# A nanobody against 4a-hydroxytetrahydrobiopterin dehydratase

The target is 4a-hydroxytetrahydrobiopterin dehydratase from *Parachlamydia acanthamoebae*.

Target sequence: MDSQKGIKDLAQNDLSERAVVFQPLSKDQINHLILELGPNWSIDTTFTHIEKQLSFSNYMEGVDLVNWLARQAEEHNHHPDIYLGYKKMTLLLTTHNISALSLADFILAAKIEKYLSEHFN

Starting nanobody, numbered sequentially along the chain: QVQLQESGGGLVQAGGSLRLSCAASGSTSSIQITGWYRQAPGKLRELVAAILNDGYISYADSVKGRFTISRDNAKNTVYLQMNSLKAEDTAVYYCNAYAEGSTKTQNYWGQGTQVTVSS

The two are predicted to dock like this:
């Protein structure tokens, strides 16, 4: 009964917390975290990136998400790769300076999921 | 490629029990996580229970103590034993397999099975 709670609990974590948040994760840890994050995220075969594909009902929804993500990234010094197309978006998360996934990537992904649930249904 | 087939849904009285089955076929060795999700009308699909290859099991808080997930590797089948059913358990239940693909993981879904709990 001590598994992490759902996506909302992950989203509450503070990205400004230090070393443990930015350490490389093992494959087992990544699989546990992806379960909490949900089935709409994928992991690359080298277990260094997670990715989400999005579609929007209008173009400005994508632009609004880019702006919100940019503010999160600058505030917490943790930057996703954002690929905005016409009413579509690909998000790619990794911890660039260690070329691996860390808990910071999953915390940001959880915050993205919270944003999406609050704004786009 | 992975194919999933659910069975075991139906109508049951509150307090009753059902057992759902999810039989996997195809490239089953690539599966890393098998789970059950549910979606009630007007609600988002939510995780109910999952089992990972390392044996780790996770349950949603709303079903802990009432539902049990288990796996029969010889049959490539995952089960969800649902006891003490409540009206709020009414939903379409979907099996999900999270499997390793050639470049990235992929999610496979069954067609869903209806569970209806009447009072």
């Amino acid at each position: 009964m001590d598994s992490q709670k759902g996506i909302k609990d992950l989203a509450q974590n503070d990205l400004s917390e230090r070393a443990v948040v930015f350490q490389p994760l093992s494959k087992d840890q990544i699989n546990h975290l992806i379960l909490e994050l949900g089935p709409n995220w994928s992991i690359d075969t080298t277990f260094t990136h997670i990715e989400k594909q999005l579609s929007f009902s209008n173009y400005m929804e994508g632009v609004d998400l880019v702006n919100w993500l940019a503010r999160q990234a600058e505030e917490h010094n943790h930057h996703p790769d954002i690929y905005l197309g016409y009413k579509k978006m690909t998000l790619l998360l990794t911890t660039h300076n260690i070329s691996a996934l860390s808990l910071a990537d999953f915390i940001l992904a959880a915050k993205i999921e919270k944003y999406l649930s609050e704004h786009f249904n | 490629q992975v194919q999933l087939q659910e069975s075991g849904g139906g109508l049951v009285q509150a307090g009753g029990s059902l057992r759902l089955s999810c039989a996997a076929s195809g490239s089953t060795s690539s599966i890393q996580i098998t789970g059950w999700y549910r979606q009630a009308p007007g609600k988002l699909r939510e995780l109910v229970a999952a089992i990972l290859n390392d044996g780790y099991i996770s349950y949603a808080d709303s079903v802990k103590g009432r539902f049990t997930i288990s796996r029969d590797n010889a049959k490539n089948t995952v089960y969800l034993q649902m006891n003490s059913l409540k009206a709020e358990d009414t939903a379409v239940y979907y099996c999900n397999a999270y499997a390793e693909g050639s470049t990235k993981t992929q999610n496979y879904w069954g067609q869903g099975t209806q569970v209806t709990v009447s009072s």

All structures and outcomes here come from computed models of the complex, assessed at the interface, and none has been measured.

## Contacts across the three CDRs

The first trial is L52E, in CDR2, and predicted binding worsens sharply. In the starting design, which is our incumbent, L52 packs against N31 and H32 on a target helix. With glutamate there, the model finds no reliable way to dock the nanobody. A carboxylate is costly to strip of water, so it is probably a poor substitute for leucine at a packing position.

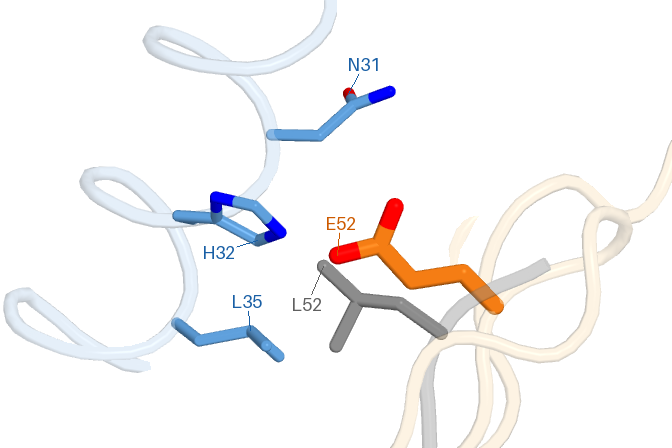
L52E beside target N31, H32 and L35, with the old side chain in gray, the new one in orange and the target's residues in blue. Dashes in these pictures mark polar contacts in a single prediction; the discussion ignores those that don't recur across predictions.

The K104R variant, in CDR3, is expected to bind on par with the incumbent. The lysine rests on target S42 and forms a salt bridge with target E51, and arginine does the same. Either long, positive side chain seems to serve, and with nothing gained the lysine stays.

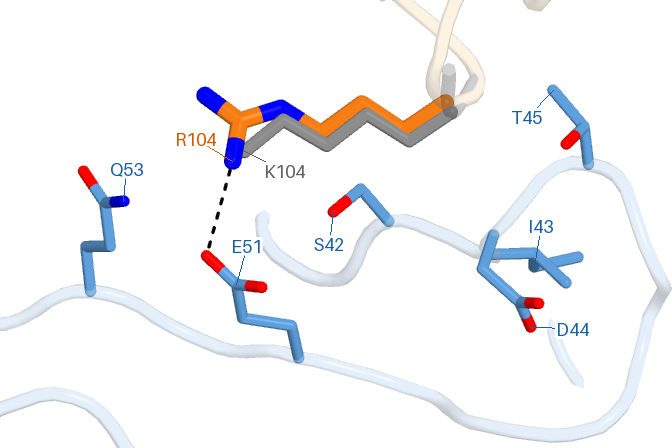
K104R with target S42, E51 and their neighbors.

For the I33L variant, in CDR1, the predicted affinity declines. Both isomers pack on target L35, so the contacts do not explain the difference. Moving the branch point of a side chain may change its fit even when its partner stays the same.

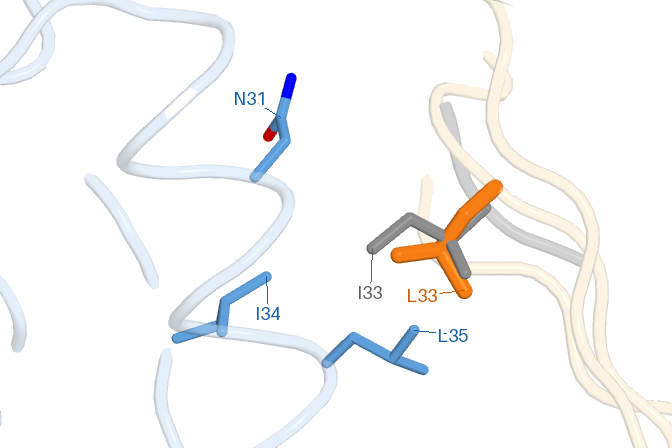
I33L with target N31, I34 and L35.

Next is G101R, in CDR3, and modelled binding worsens. G101 only grazes target T45, yet the arginine variant has no dependable pose. Glycine allows backbone angles that other residues resist, so its value may lie in shaping the loop.

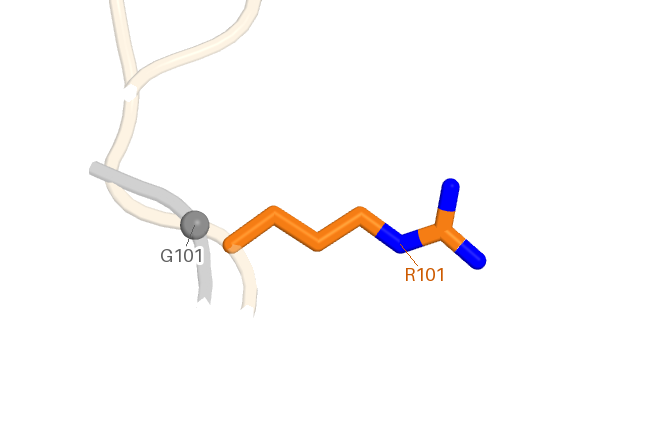
G101R, with no target residue near enough to be drawn.

The N107Q variant is predicted to bind far more weakly than the incumbent. N107, in CDR3, lies against target P39 and hydrogen bonds to its backbone. Glutamine offers the same amide one carbon farther out, but the complex is no longer modelled with confidence. A backbone partner has little freedom to move, so I suspect the reach of this side chain has to be exact.

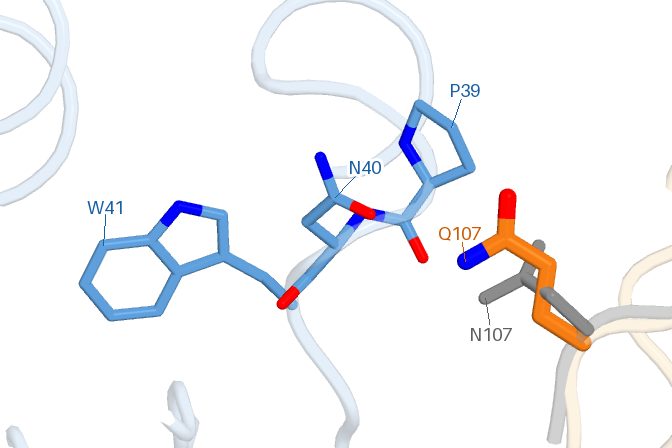
N107Q, laid onto the earlier design's pose, with target P39, N40 and W41.

For the L52W variant, the computed affinity falls steeply. The leucine's packing on target N31 and H32 gives way to a complex with no trustworthy pose. Tryptophan is hydrophobic too, so the likely trouble is bulk, with too little room for an indole against the helix.

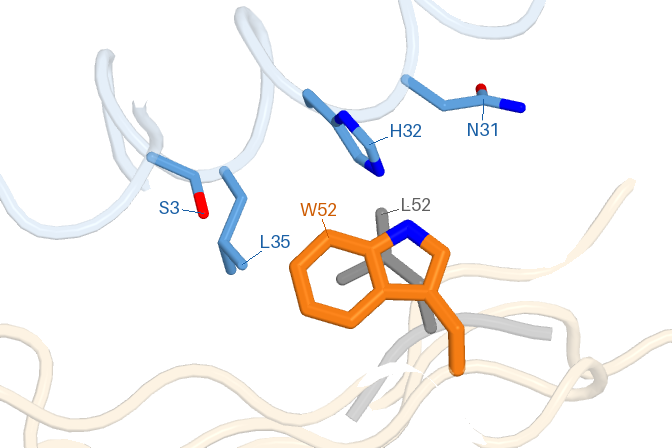
L52W with target N31, H32 and L35.

With N96K, at the base of CDR3, predicted binding worsens. N96 makes only glancing contact with target P39, and the lysine variant cannot be placed confidently. A long, charged side chain may intrude where the binder's Y37, N107 and W109 gather on that proline.

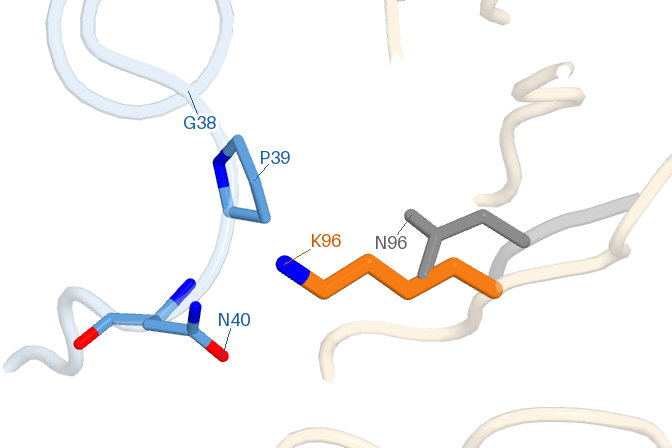
N96K with target G38, P39 and N40.

## CDR1 and CDR2 against the target helix

The Y56V variant is expected to bind more weakly than the incumbent. Y56, in CDR2, packs on target H32. Valine keeps that contact, and the binder's I33 picks up one with target N31, but this does not compensate. A small branched side chain presumably covers the histidine less well than a broad aromatic ring.

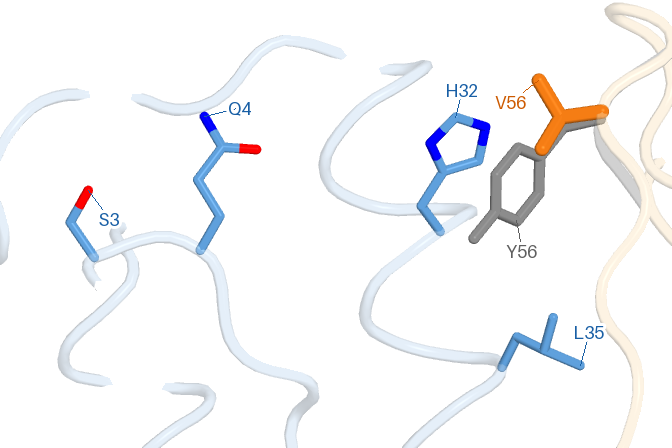
Y56V with target H32, L35 and nearby residues.

For the I33H variant, the predicted affinity improves. Histidine packs on target L35 just as isoleucine does, and the binder's L52 now reaches L35 as well. Since leucine at position 33 fares worse, hydrophobicity alone is not the explanation; the flat ring may let the neighboring side chains settle better around the helix. I33H is carried forward in the new incumbent.

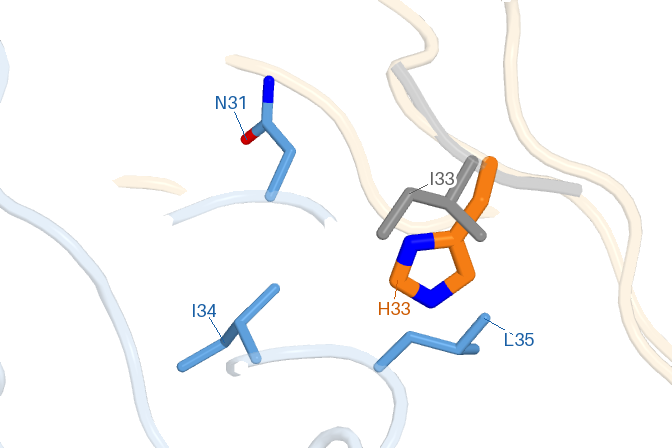
I33H with target N31, I34 and L35.

On this background comes L52Y, and modelled binding worsens greatly. L52 now lies against target H32 and L35, whereas the tyrosine variant yields no convincing complex. As with tryptophan, a large ring seems to be more than this position can hold.

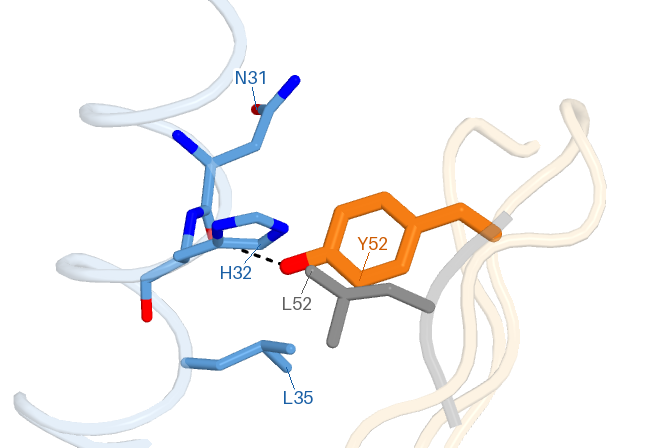
L52Y with target N31, H32 and L35.

The L52V variant is predicted to bind more strongly than the incumbent. Valine keeps the contact with target H32 and gives up the one with L35, while the rest of CDR2 gains: D54 packs on target H32, and Y56 and S58 hydrogen bond to target E36. My reading is that a shorter nonpolar side chain lets the whole loop sit closer to the helix, which also fits the poor showing of the aromatics. The incumbent now carries I33H and L52V.

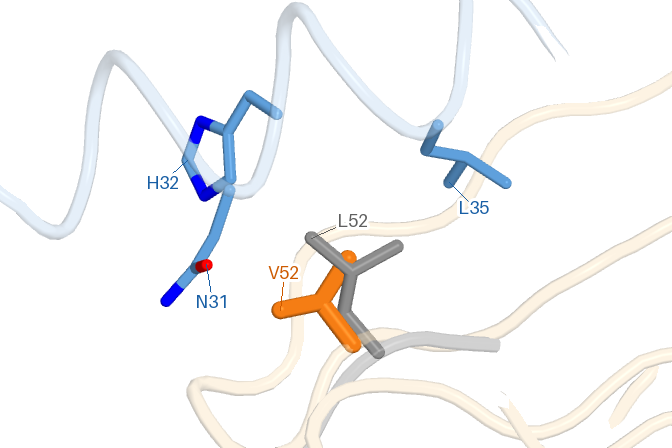
L52V with target N31, H32 and L35.

For the D54Y variant, the computed affinity drops sharply. D54 looks like a liability because it sits near another negative charge, target D28, but it also packs on target H32 and hydrogen bonds to it. Tyrosine removes the charge and leaves no reliable pose. The interaction with the histidine may outweigh the repulsion, or the ring may simply be too large; this trial cannot separate the two.

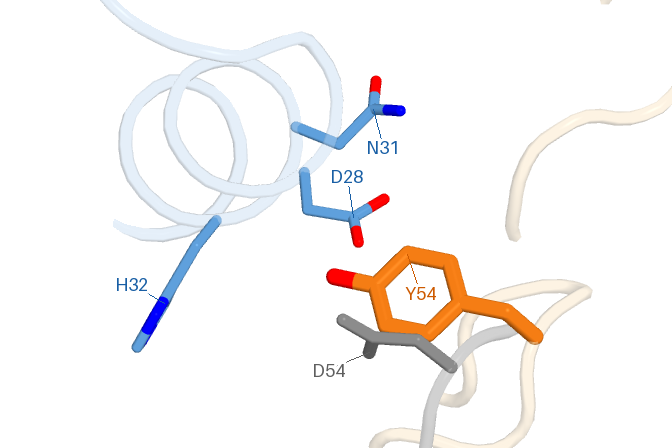
D54Y with target D28, N31 and H32.

## CDR3 along the target's S42 to F47 segment

The mutation here is T105I, and predicted binding worsens greatly. T105 pairs backbone to backbone with target I43 and makes a further hydrogen bond to that residue's backbone, presumably through its hydroxyl. Isoleucine keeps the pairing, loses the further bond, and packs on target I43, T45 and F47.

Elsewhere, the binder's Q32 gains a hydrogen bond to target N31, and its Y98 both packs on and hydrogen bonds to target I43. Meanwhile Y56 loses its bond to target E36, and T103 its backbone bond to target T45. The added packing apparently cannot make up for the missing hydroxyl and the shifts that come with it.

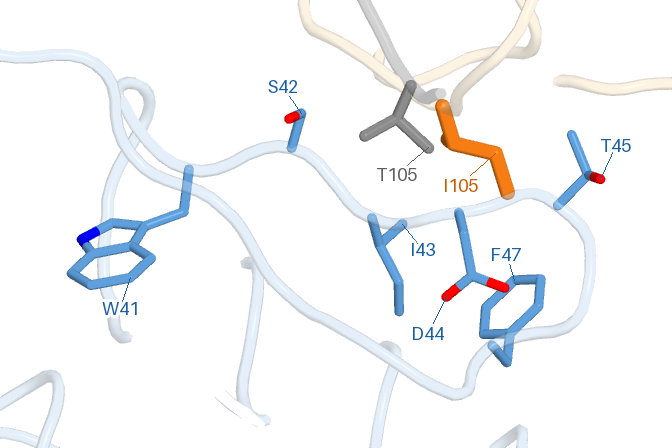
T105I with target I43, T45, F47 and their neighbors.

The T103I variant is expected to bind about as well as the incumbent. Threonine and isoleucine both make a main-chain hydrogen bond with target T45, which needs no particular side chain. Unlike at position 105, the hydroxyl seems dispensable, though the swap brings no advantage and is not kept.

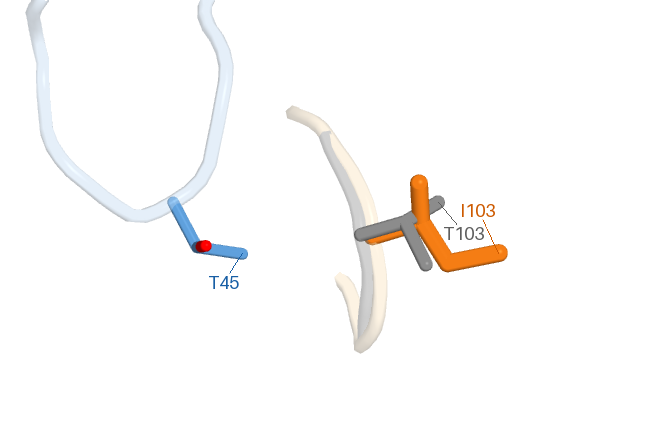
T103I with target T45.

For the K104G variant, the predicted affinity declines. Glycine forfeits the salt bridge to target E51 and the packing on target S42, and merely brushes target I43, D44 and T45. The binder's T103 also loses its backbone bond to T45, while its Y98 and E100 gain packing on target I43 and F47, respectively. Given that arginine is tolerated, the position probably needs a long, positive side chain, although glycine's flexibility may contribute to the loss.

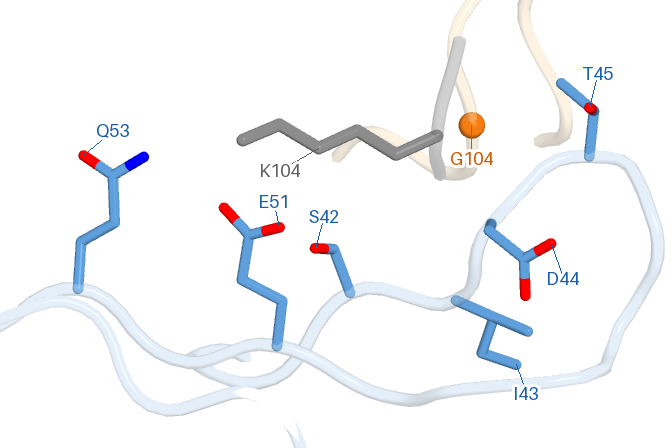
K104G with target S42, E51 and their neighbors.

## CDR2 and the middle of CDR3

With V52N, modelled binding worsens. Valine packs on target H32, while asparagine only skims target N31, H32 and L35, and a new contact between the binder's Y98 and target P39 does not offset this. Small size is apparently not enough: taken together, the variants at position 52 suggest a side chain that is both compact and nonpolar.

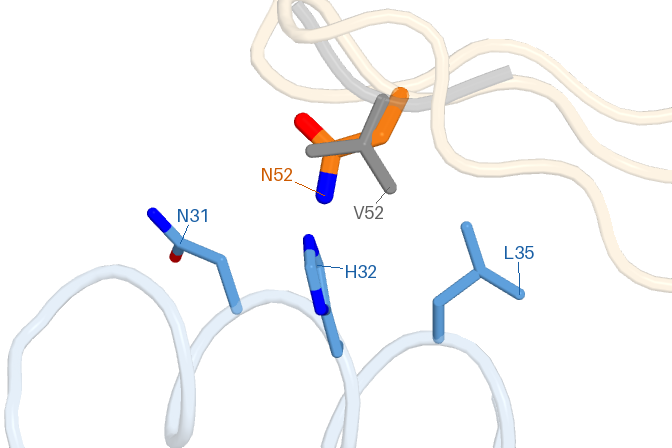
V52N with target N31, H32 and L35.

The T103E variant is predicted to bind on par with the incumbent. Glutamate hardly touches target D44 and T45, and the backbone hydrogen bond to T45 disappears without evident cost. That suggests the bond is a minor one, and that its loss is unlikely to be the main problem in T105I or K104G. The threonine stays.

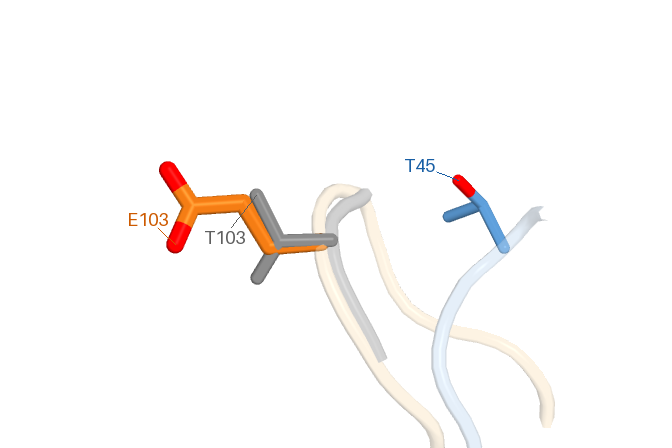
T103E with target T45.

For the E100A variant, the computed affinity improves. In the incumbent, E100 of CDR3 forms a salt bridge with target K27, whereas alanine has no consistent contact with the target. The gains come elsewhere, as the binder's Q32 hydrogen bonds to target N31 and its framework L47 packs on target L35. A surface salt bridge often barely repays the cost of desolvating its charges, and releasing this one may let the nanobody seat better on the helix. E100A joins I33H and L52V in the incumbent.

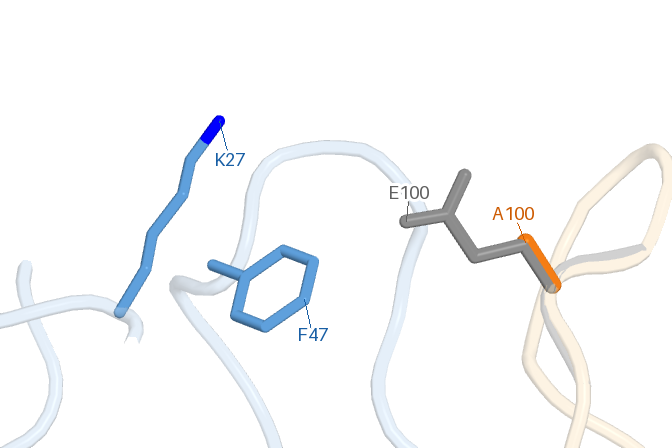
E100A with target K27 and F47.

Then comes Y56K, and predicted binding worsens markedly. Y56 by now packs on target H32 and L35 and hydrogen bonds to target E36. Lysine retains only the H32 contact and forms no salt bridge with E36, despite its complementary charge. The binder's Q32 also loses its bond to target N31, and new packing of its Y98 and T105 on target I43 does not make up the difference. As with valine, the likely lesson is that this site needs tyrosine's broad ring.

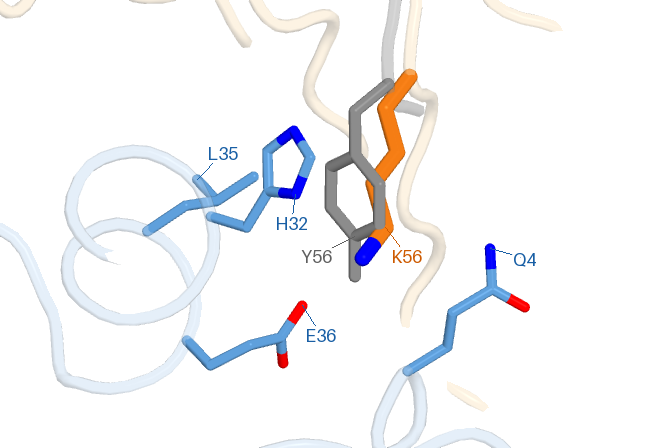
Y56K with target H32, L35 and E36.

## The interface as a whole

The best design overall carries I33H, L52V and E100A. It is predicted to bind far better than the starting nanobody, and its interface is modelled with confidence.

Final sequence: QVQLQESGGGLVQAGGSLRLSCAASGSTSSIQHTGWYRQAPGKLRELVAAIVNDGYISYADSVKGRFTISRDNAKNTVYLQMNSLKAEDTAVYYCNAYAAGSTKTQNYWGQGTQVTVSS

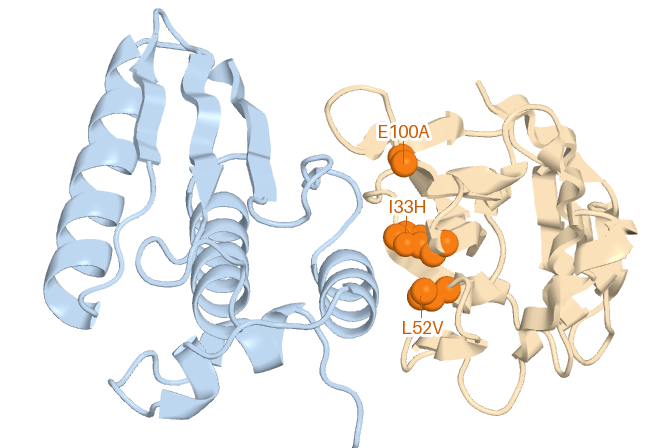
The whole final complex, with the target in pale blue, the binder in pale orange and the side chains that differ from the start as orange spheres.

On the target helix, the predictions favor close, well-fitted cover of H32 and L35, with hydrogen bonds to N31 and E36 on either side. For the binder, that means histidine at 33, a compact nonpolar residue such as valine at 52, and tyrosine at 56. Aspartate at 54 is worth keeping despite its nearness to target D28, although only tyrosine is tested against it. The binder's Q32 and S58 add hydrogen bonds, and L47 and A50 complete the packing on target L35.

Along the target loop from P39 to T45, the models favor precise hydrogen bonding to exposed backbone. Binder N107 bonds to P39, which Y37 and W109 also cover, Y98 bonds to W41 while resting on target I34, and T105 bonds to I43. Position 104 does well with lysine or arginine facing target E51. Position 103 accepts every side chain tried, while glycine is preferred to arginine at 101 and alanine to glutamate at 100.

The predictions argue against large aromatics at binder positions 52 and 54, polar or acidic residues at 52, longer side chains at 96 and 107, and giving up the ring at 56 or the hydroxyl at 105. Nor do they reward contacts for their own sake: this target appears to favor side chains that let the neighboring residues sit well, even at the price of a salt bridge.